# Substitutions in a Helical Minibinder Against a DUF1826 Domain-Containing Protein

## The two sequences and the site

The target is a DUF1826 domain-containing protein from Rhodobacterales, and the sequence used may be one domain of it. The binder is a 66-residue minibinder.

Target sequence: MTETVSVTSQGASPDQAEAREILESDSGLALQQVVQPGVGAAIWRRSLSSGFAEWIGNIPAGQLPALRALVDFRAVEGCIHAACDLSGLPAGTMRDLLASDIGALALMFAQVVRNPLMHLRFEAVTTDACRKFHVDQMPARLLCTYRGPGTQFGLRDASGQVVPAGKMRSGEVAILRGALWPGEEVTTLLHRSPPIAGTGEVRLFLALDPAVEPAAEARRLH

Starting binder sequence: MIDLEKIAKEFKKFFFNTKEAKELLKRMLKLVSSKDFIEQFNNYFGPPRLTKEEIIKLIKLLLKDD

A model of the two together, with the target as the first chain:
Amino acid sequence: MTETVSVTSQGASPDQAEAREILESDSGLALQQVVQPGVGAAIWRRSLSSGFAEWIGNIPAGQLPALRALVDFRAVEGCIHAACDLSGLPAGTMRDLLASDIGALALMFAQVVRNPLMHLRFEAVTTDACRKFHVDQMPARLLCTYRGPGTQFGLRDASGQVVPAGKMRSGEVAILRGALWPGEEVTTLLHRSPPIAGTGEVRLFLALDPAVEPAAEARRLH
Amino acid sequence: MIDLEKIAKEFKKFFFNTKEAKELLKRMLKLVSSKDFIEQFNNYFGPPRLTKEEIIKLIKLLLKDD
């Protein structure tokens, strides 16, 4: 858990513009809105089709894919298929749909952050993912929960207490600004993983972060 | 009634404007016989809700060079 910087940087002074708004829409074009002034997160309020969601919900625990990789967005669809091969999730139309969906999200994310390289995480968790509300120490993150509860958002009120500011449902997609988002605005929209420990739930989620290779990051101190 | 050319133009402004994106769209054409793909695709582009035939036409419009 890396909380050290976010506590200090989450409190914007009165003179600093904040990125704290959630913009949302039924269209995938919503994801581009994360670049608009004041926006801390853009949420695409989509639903997974019922057959697809049912198929995902019925994947046996031993066949759930697990993947962490540094990849180009063009390789993401193939990486999902490879992870499914390793977990024993059979090939078929629903698996093709899953890989195609994640590939499309990776393409969209690469365009928004203007970086073709990303850290890809696609994994299932059953443990307590209760984390403190925070801002990620990276430029941006794309999140989608395919099974189980989604990300929760918060804002600090005038007393410094975190109050709920929204949440994501399964199937919804967000791009969040992190603390390293370029420009003058300070990201003050907080988020956390939902608590699931002891519930019997399996949370299957996708997270994409832009690659911040040391050499590339040094050149991109723009 | 549904202006697929306008929808395609709007999405090409931000997404699906590279050769690599077009390869993904070509793979999506292989999934159009799936009811779940049709529903999921409608969720990608939002309203209006499109028929299978309209989705095929839209993907082909997204594949065209401008």
């Amino acid at each position: 858990m890396t909380e050290t910087v976010s506590v200090t940087s989450q409190g914007a002074s009165p003179d600093q513009a904040e990125a704290r708004e959630i913009l949302e829409s039924d269209s995938g074009l919503a994801l581009q809105q994360v670049v608009q002034p004041g926006v801390g997160a853009a949420i695409w309020r989509r639903s997974l089709s019922s057959g697809f969601a049912e198929w995902i919900g019925n994947i046996p625990a031993g066949q759930l894919p697990a993947l962490r990789a540094l990849v180009d967005f063009r390789a993401v669809e193939g990486c999902i298929h490879a992870a499914c091969d390793l977990s024993g999730l059979p090939a078929g139309t629903m698996r093709d749909l899953l890989a195609s969906d994640i590939g499309a999200l990776a393409l969209m994310f690469a365009q928004v952050v203007r970086n073709p390289l990303m850290h890809l995480r696609f994994e299932a968790v059953t443990t307590d993912a209760c984390r403190k509300f925070h801002v990620d120490q990276m430029p941006a993150r794309l999140l989608c929960t395919y099974r189980g509860p989604g990300t929760q958002f918060g804002l600090r009120d005038a007393s410094g207490q975190v109050v709920p500011a929204g949440k994501m449902r399964s199937g919804e997609v967000a791009i969040l600004r992190g603390a390293l988002w370029p420009g003058e605005e300070v990201t003050t929209l907080l988020h956390r993983s939902p608590p699931i420990a002891g519930t019997g739930e399996v949370r299957l989620f996708l997270a994409l972060d832009p690659a911040v290779e040391p050499a590339a990051e040094a050149r991109r101190l723009h | 009634m549904i202006d697929l050319e306008k929808i395609a133009k709007e999405f090409k402004k931000f997404f699906f404007n590279t050769k690599e994106a077009k390869e993904l769209l070509k793979r999506m054409l292989k999934l159009v016989s799936s009811k779940d793909f049709i529903e999921q695709f409608n969720n990608y582009f939002g309203p209006p809700r499109l028929t299978k035939e309209e989705i095929i036409k839209l993907i082909k419009l997204l594949l065209k060079d401008d």

Every structure here, and every verdict on binding, is computed rather than measured, so whether any of these designs really binds is unknown.

The target site is mostly helical. L29, F52, F73, M94, L97, A104, L107, M108 and V112 give it a greasy character, with W44 on a nearby strand. Charged and polar residues are mixed in: R74, E77, D96, D101, Q32 and Q111. A loop through R46, S47, L48 and S49 borders the site. A binder therefore has to offer both hydrophobic surface and a few well-placed polar groups.

Each trial makes one substitution in the reference, the best design so far. The starting binder is the first reference, and its predicted pose is too uncertain to read contacts from.

## Trial 1: L31F

Binder residue L31 lies on helix 2. What happens when this leucine becomes phenylalanine, which is larger and aromatic?

Prediction: L31F is predicted to impair binding, so the starting design stays the reference. Neither version has a trustworthy pose, so contacts cannot explain the drop.

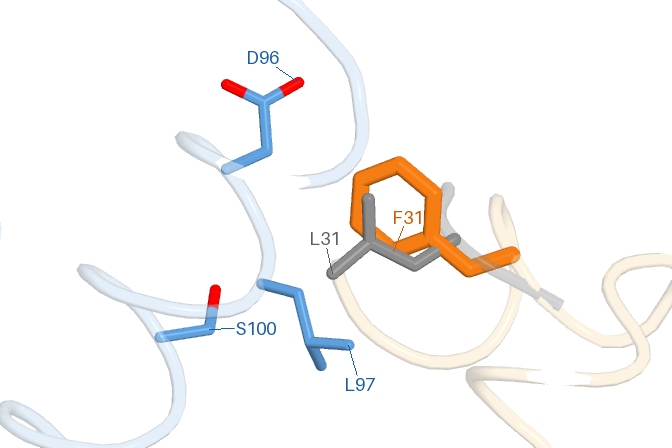
Close-up of L31F with target residues D96, L97 and S100; the old side chain is gray, the new one orange and the target's residues blue. In every panel, a dashed line is a polar contact in that particular model; a bond that most other predictions lack is treated as absent in the text.

## Trial 2: R27Y

R27 is also on helix 2. How does the design respond when a long, positively charged side chain is exchanged for an uncharged aromatic one?

Prediction: computed binding goes down, and R27 is kept. The substitution removes a positive charge, but with no dependable pose before or after, the reason stays open.

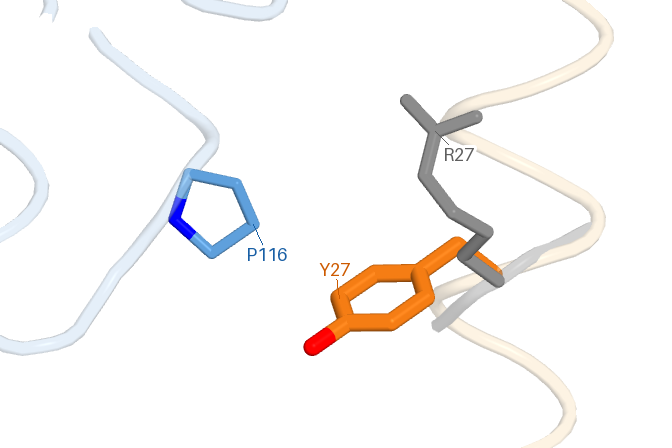
Close-up of R27Y with target residue P116, the old binder laid onto the new pose.

## Trial 3: L24D

L24 is another helix 2 position. What does a short, negatively charged aspartate do in place of leucine?

Prediction: binding is predicted to weaken, and the reference is unchanged. A charge is costly to bury in greasy surroundings, which may be the cause, but the pose is again too uncertain to test the idea.

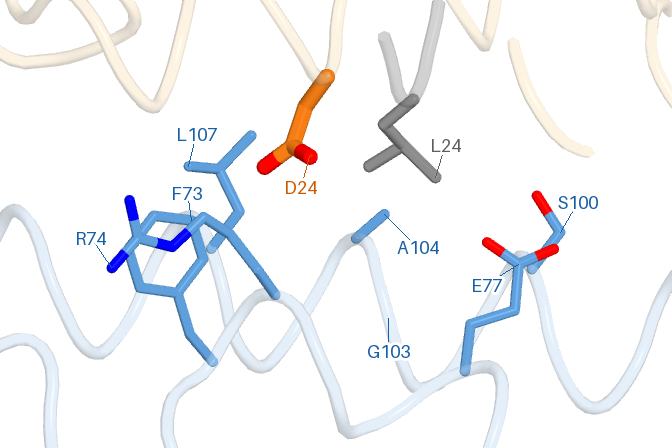
Close-up of L24D with target residues F73, R74, E77, S100, G103, A104 and L107.

## Trial 4: N43G

N43 sits on helix 3. What follows when asparagine is replaced by glycine, which has no side chain at all?

Prediction: N43G is predicted to improve binding by a large margin, and it becomes the new reference. A confident pose now appears, in which the backbone of G43 hydrogen-bonds to target W44. Glycine's small size may let the binder's backbone come close here, though the old contacts are unknown and cannot be compared.

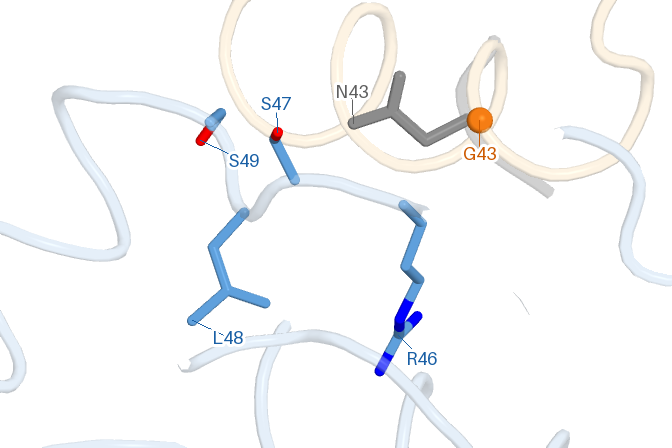
Close-up of N43G with target residues R46, S47, L48 and S49.

## Trial 5: E20Q

E20 is on helix 2. Does it matter if glutamate becomes glutamine, similar in size but uncharged?

Prediction: computed binding hardly moves, so E20 stays. E20 lies against target F73 and R74 and forms a salt bridge with R74. Q20 keeps both neighbors but loses the salt bridge, which suggests that this charge pairing adds little to the computed result.

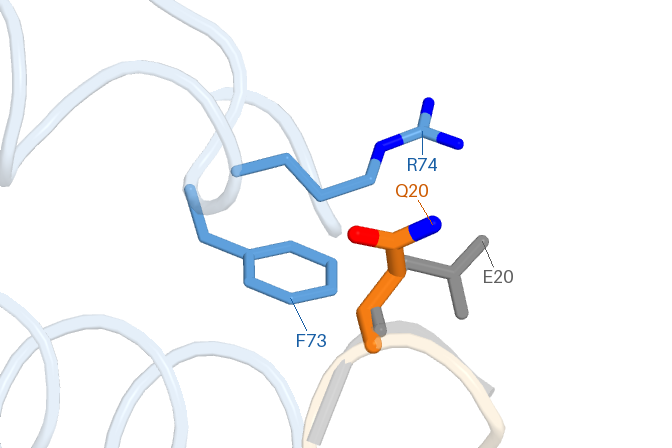
Close-up of E20Q with target residues F73 and R74.

## Trial 6: L24F

Back at L24, now with a readable pose, what does a bulkier aromatic side chain do?

Prediction: computed binding goes down sharply, and L24 is retained. The leucine rests against target A104, while F24 touches S100, G103 and A104. More contacts do not help here; phenylalanine may simply be too large for the space.

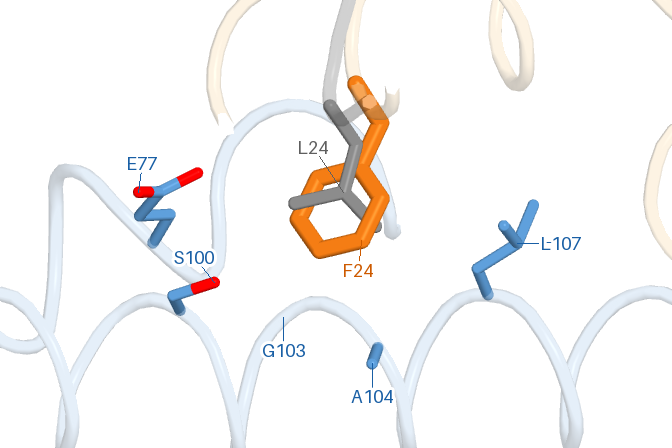
Close-up of L24F with target residues E77, S100, G103, A104 and L107.

## Trial 7: Q40M

Q40 is on helix 3. What changes when polar glutamine becomes methionine, which is flexible and hydrophobic?

Prediction: Q40M is predicted to improve binding and is carried forward. Both side chains contact target L48, F52 and L97, but M40 gives up a hydrogen bond to the backbone of S49. A greasier side chain plausibly suits these three hydrophobic neighbors well enough to outweigh that loss.

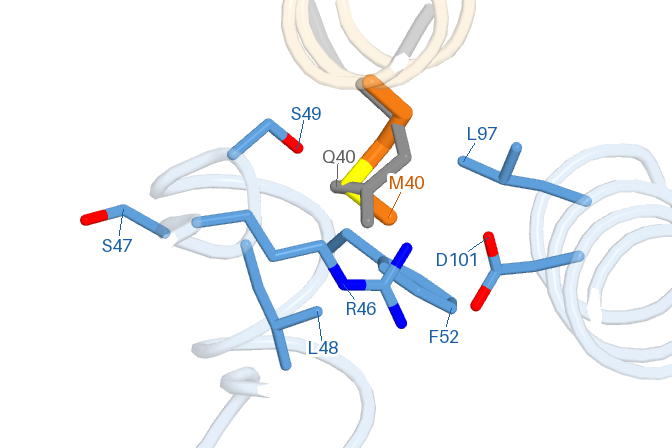
Close-up of Q40M with target residues R46, S47, L48, S49, F52, L97 and D101.

## Trial 8: Y44K

Y44, on helix 3, is an aromatic residue with a hydroxyl group. What if it becomes a positively charged lysine?

Prediction: binding is predicted to suffer badly, and Y44 stays. Y44 touches target W44, A104 and M108, hydrogen-bonds to D101, and shares a backbone-to-backbone hydrogen bond with G28. K44 loses all of these and only grazes R46, another positive residue. Elsewhere, binder D36 loses its hydrogen bond to the backbone of G51, while L24 gains contact with G103. Lysine's lack of an aromatic ring probably explains part of the loss.

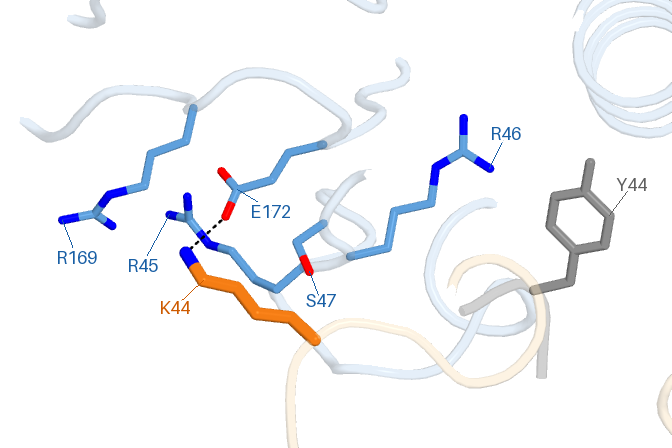
Close-up of Y44K with target residues R45, R46, S47, R169 and E172, the old binder laid onto the new pose.

## Trial 9: Y44L

At the same position, what happens with leucine, which is hydrophobic but has neither ring nor hydroxyl?

Prediction: computed binding again falls by a large amount, leaving the reference as it was. L44 keeps the backbone pairing with target G28 and still touches W44 and M108, but it loses A104 and the hydrogen bond to D101. Hydrophobicity alone therefore seems insufficient at this position.

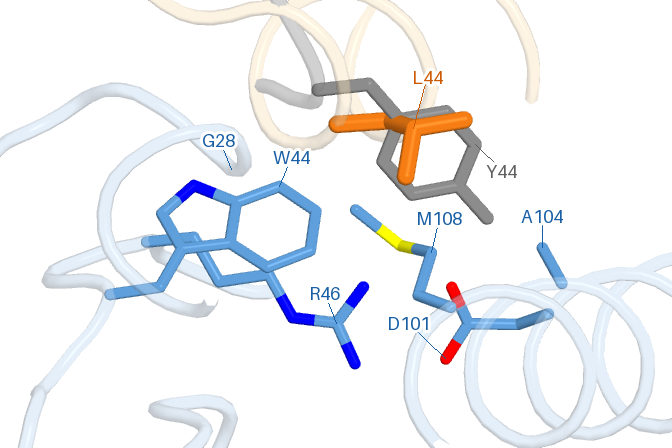
Close-up of Y44L with target residues G28, W44, R46, D101, A104 and M108.

## Trial 10: F11W

F11 lies on helix 1. What is the effect of trading phenylalanine for tryptophan, the largest aromatic side chain?

Prediction: F11W is predicted to improve binding and becomes the reference. F11 touches only target L29, whereas W11 reaches G28, L29 and M108, as its larger surface would allow. Other contacts shift too: the backbone of F14 gains a hydrogen bond to Q111 as its side chain leaves L29, M40 meets S49, and P47 meets D26.

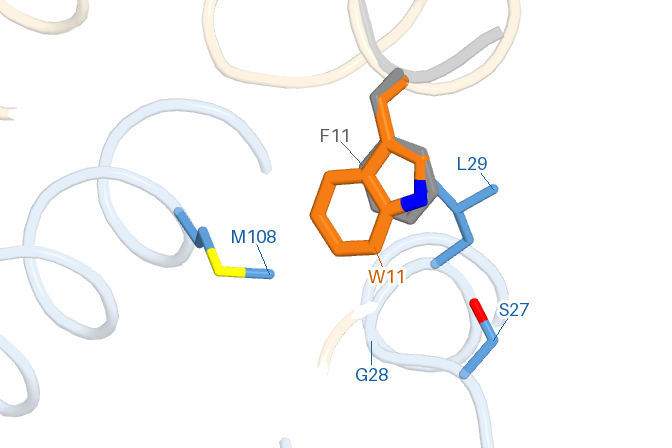
Close-up of F11W with target residues S27, G28, L29 and M108.

## Trial 11: E20D

E20 comes up again, this time exchanged for aspartate, which has the same charge on a shorter side chain. Is the length important?

Prediction: there is no clear change, and E20 remains. D20 keeps every contact, including the salt bridge with target R74, so the shorter side chain apparently still reaches far enough.

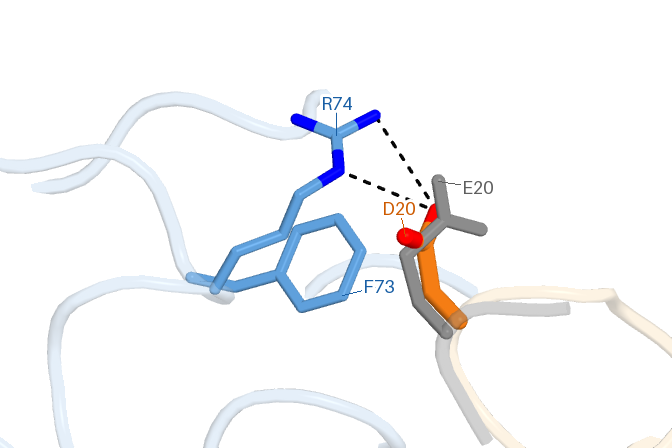
Close-up of E20D with target residues F73 and R74.

## Trial 12: L31M

How does position 31 on helix 2 take methionine, which is longer and more flexible than leucine?

Prediction: computed binding stays about level, so L31 is kept. L31 meets only target D96, while M31 also touches L97 and S100. Meanwhile, binder R27 loses its packing against E77, which may offset the added contacts.

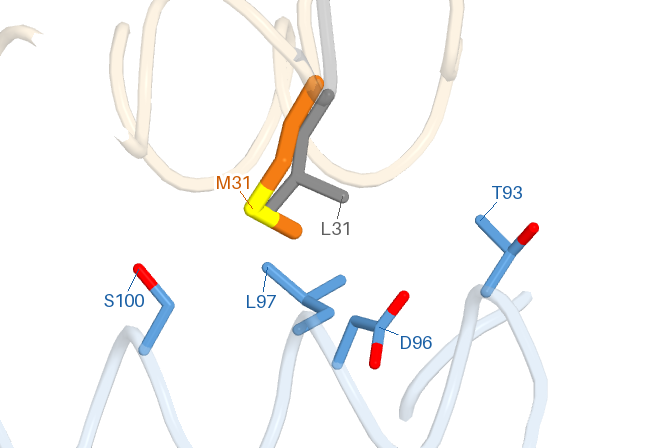
Close-up of L31M with target residues T93, D96, L97 and S100.

## Trial 13: M40Q

What if M40 goes back to glutamine, now that W11 is in place?

Prediction: binding is predicted to be much the same, and M40 stays. Q40 regains the hydrogen bond to the backbone of target S49 and keeps L48, F52 and L97, but no longer packs against S49 itself. Polar and greasy contacts seem to trade almost evenly in this version of the binder.

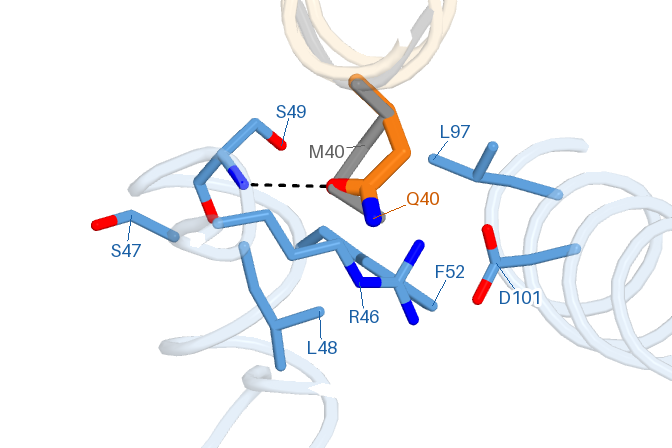
Close-up of M40Q with target residues R46, S47, L48, S49, F52, L97 and D101.

## Trial 14: F14Y

F14 is near the end of helix 1. What does adding a hydroxyl to its ring, making tyrosine, do?

Prediction: computed binding is essentially unchanged, and F14 remains. Both residues touch target Q32, and both keep the backbone hydrogen bond to Q111. The added hydroxyl makes no new contact.

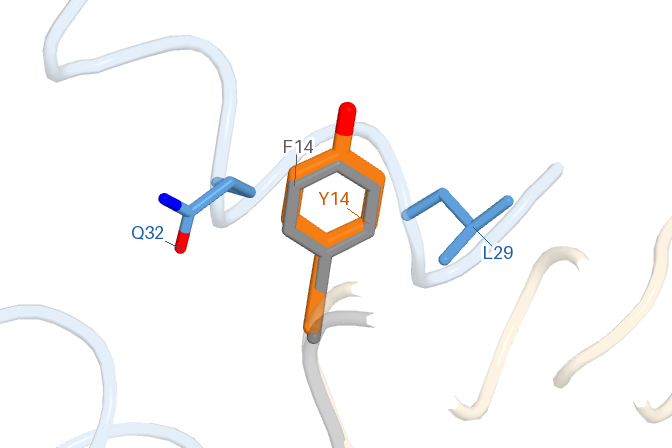
Close-up of F14Y with target residues L29 and Q32.

## Trial 15: F16L

F16 sits in the loop after helix 1. Can leucine, which is smaller and not aromatic, stand in for it?

Prediction: F16L is predicted to impair binding, so F16 stays. F16 rests against target L107, while L16 makes only marginal contact with it, perhaps because it is smaller. The backbone hydrogen bond from F14 to Q111 also disappears, so the two effects cannot be separated.

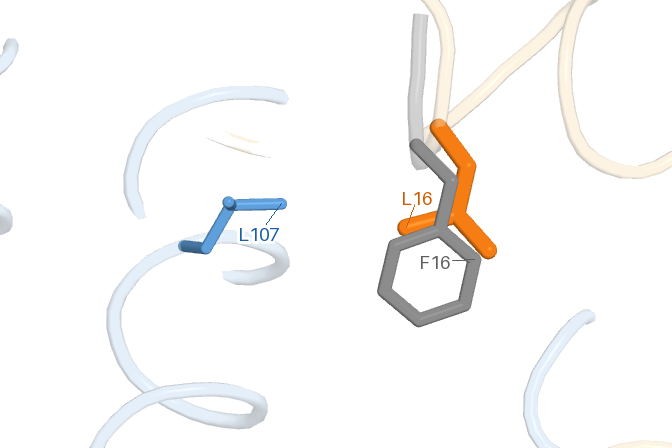
Close-up of F16L with target residue L107.

## Trial 16: F14H

How does position 14 handle histidine, a smaller and more polar aromatic residue?

Prediction: no meaningful difference appears, and F14 is kept. H14 holds on to target Q32 and the backbone hydrogen bond to Q111, and adds contact with L29. This spot evidently tolerates some polarity.

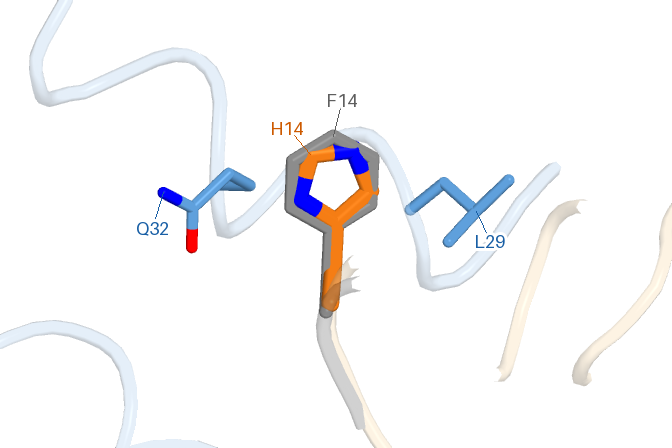
Close-up of F14H with target residues L29 and Q32.

## Trial 17: F15L

F15 is in the loop beside F16. What does its exchange for leucine do?

Prediction: computed binding goes down by a large margin, and F15 stays. F15 spans target L29, Q32, M108, Q111 and V112; L15 touches only L107 and M108. F14 picks up L29, M108 and V112, but N17 loses its hydrogen bond to Q111. The smaller leucine probably cannot cover the same area.

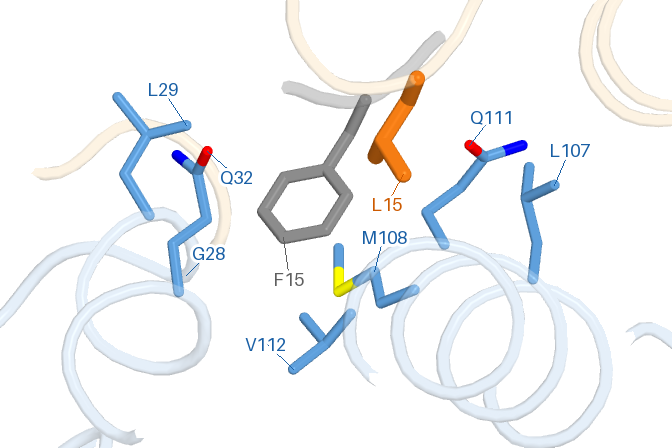
Close-up of F15L with target residues G28, L29, Q32, L107, M108, Q111 and V112.

## The best design

The overall best design carries N43G/Q40M/F11W, and its computed binding is far better than that of the start.

Final binder sequence: MIDLEKIAKEWKKFFFNTKEAKELLKRMLKLVSSKDFIEMFNGYFGPPRLTKEEIIKLIKLLLKDD

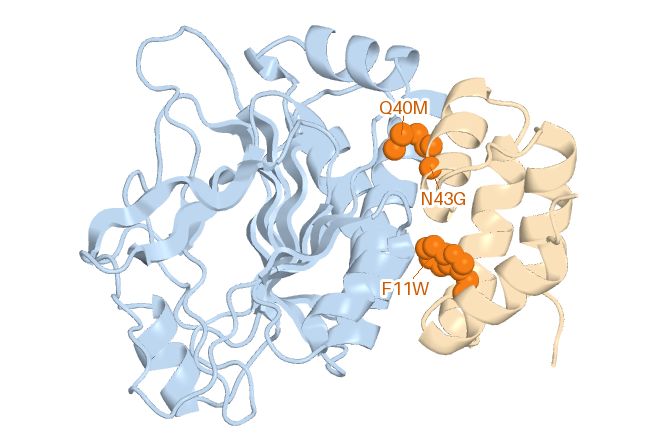
The whole final complex, with the target pale blue, the binder pale orange and the side chains that differ from the start shown as orange spheres.

## What this target wants from a binder

The predictions favor a broad aromatic surface from helix 1 and the loop after it. W11 covers target G28, L29 and M108, F15 spans the area from L29 to V112, and F16 covers L107. Leucine is a poor substitute at 15 and 16. Position 14 is more forgiving, since phenylalanine, tyrosine and histidine score alike.

On helix 3, position 44 favors tyrosine, which combines an aromatic ring with a hydrogen bond to D101; lysine and leucine both fail badly. Glycine at 43 brings the largest single gain, but no other replacement is tried there. Position 40 accepts methionine or glutamine, and methionine's advantage fades once W11 is present.

On helix 2, position 24 favors leucine near A104. Phenylalanine is predicted to be much worse there, and aspartate worse, though the latter is judged without a reliable pose. Position 20 is permissive, with or without its charge. Position 31 takes leucine or methionine; phenylalanine looks worse, again without a reliable pose. R27 forms a salt bridge with E77 in the final model, which fits keeping a positive charge there, but its one substitution also lacks a readable pose.

What the predictions advise against is shrinking the aromatics at 15 and 16, replacing Y44, or enlarging L24. They also caution against counting contacts alone, because F24 gains neighbors and still loses predicted binding.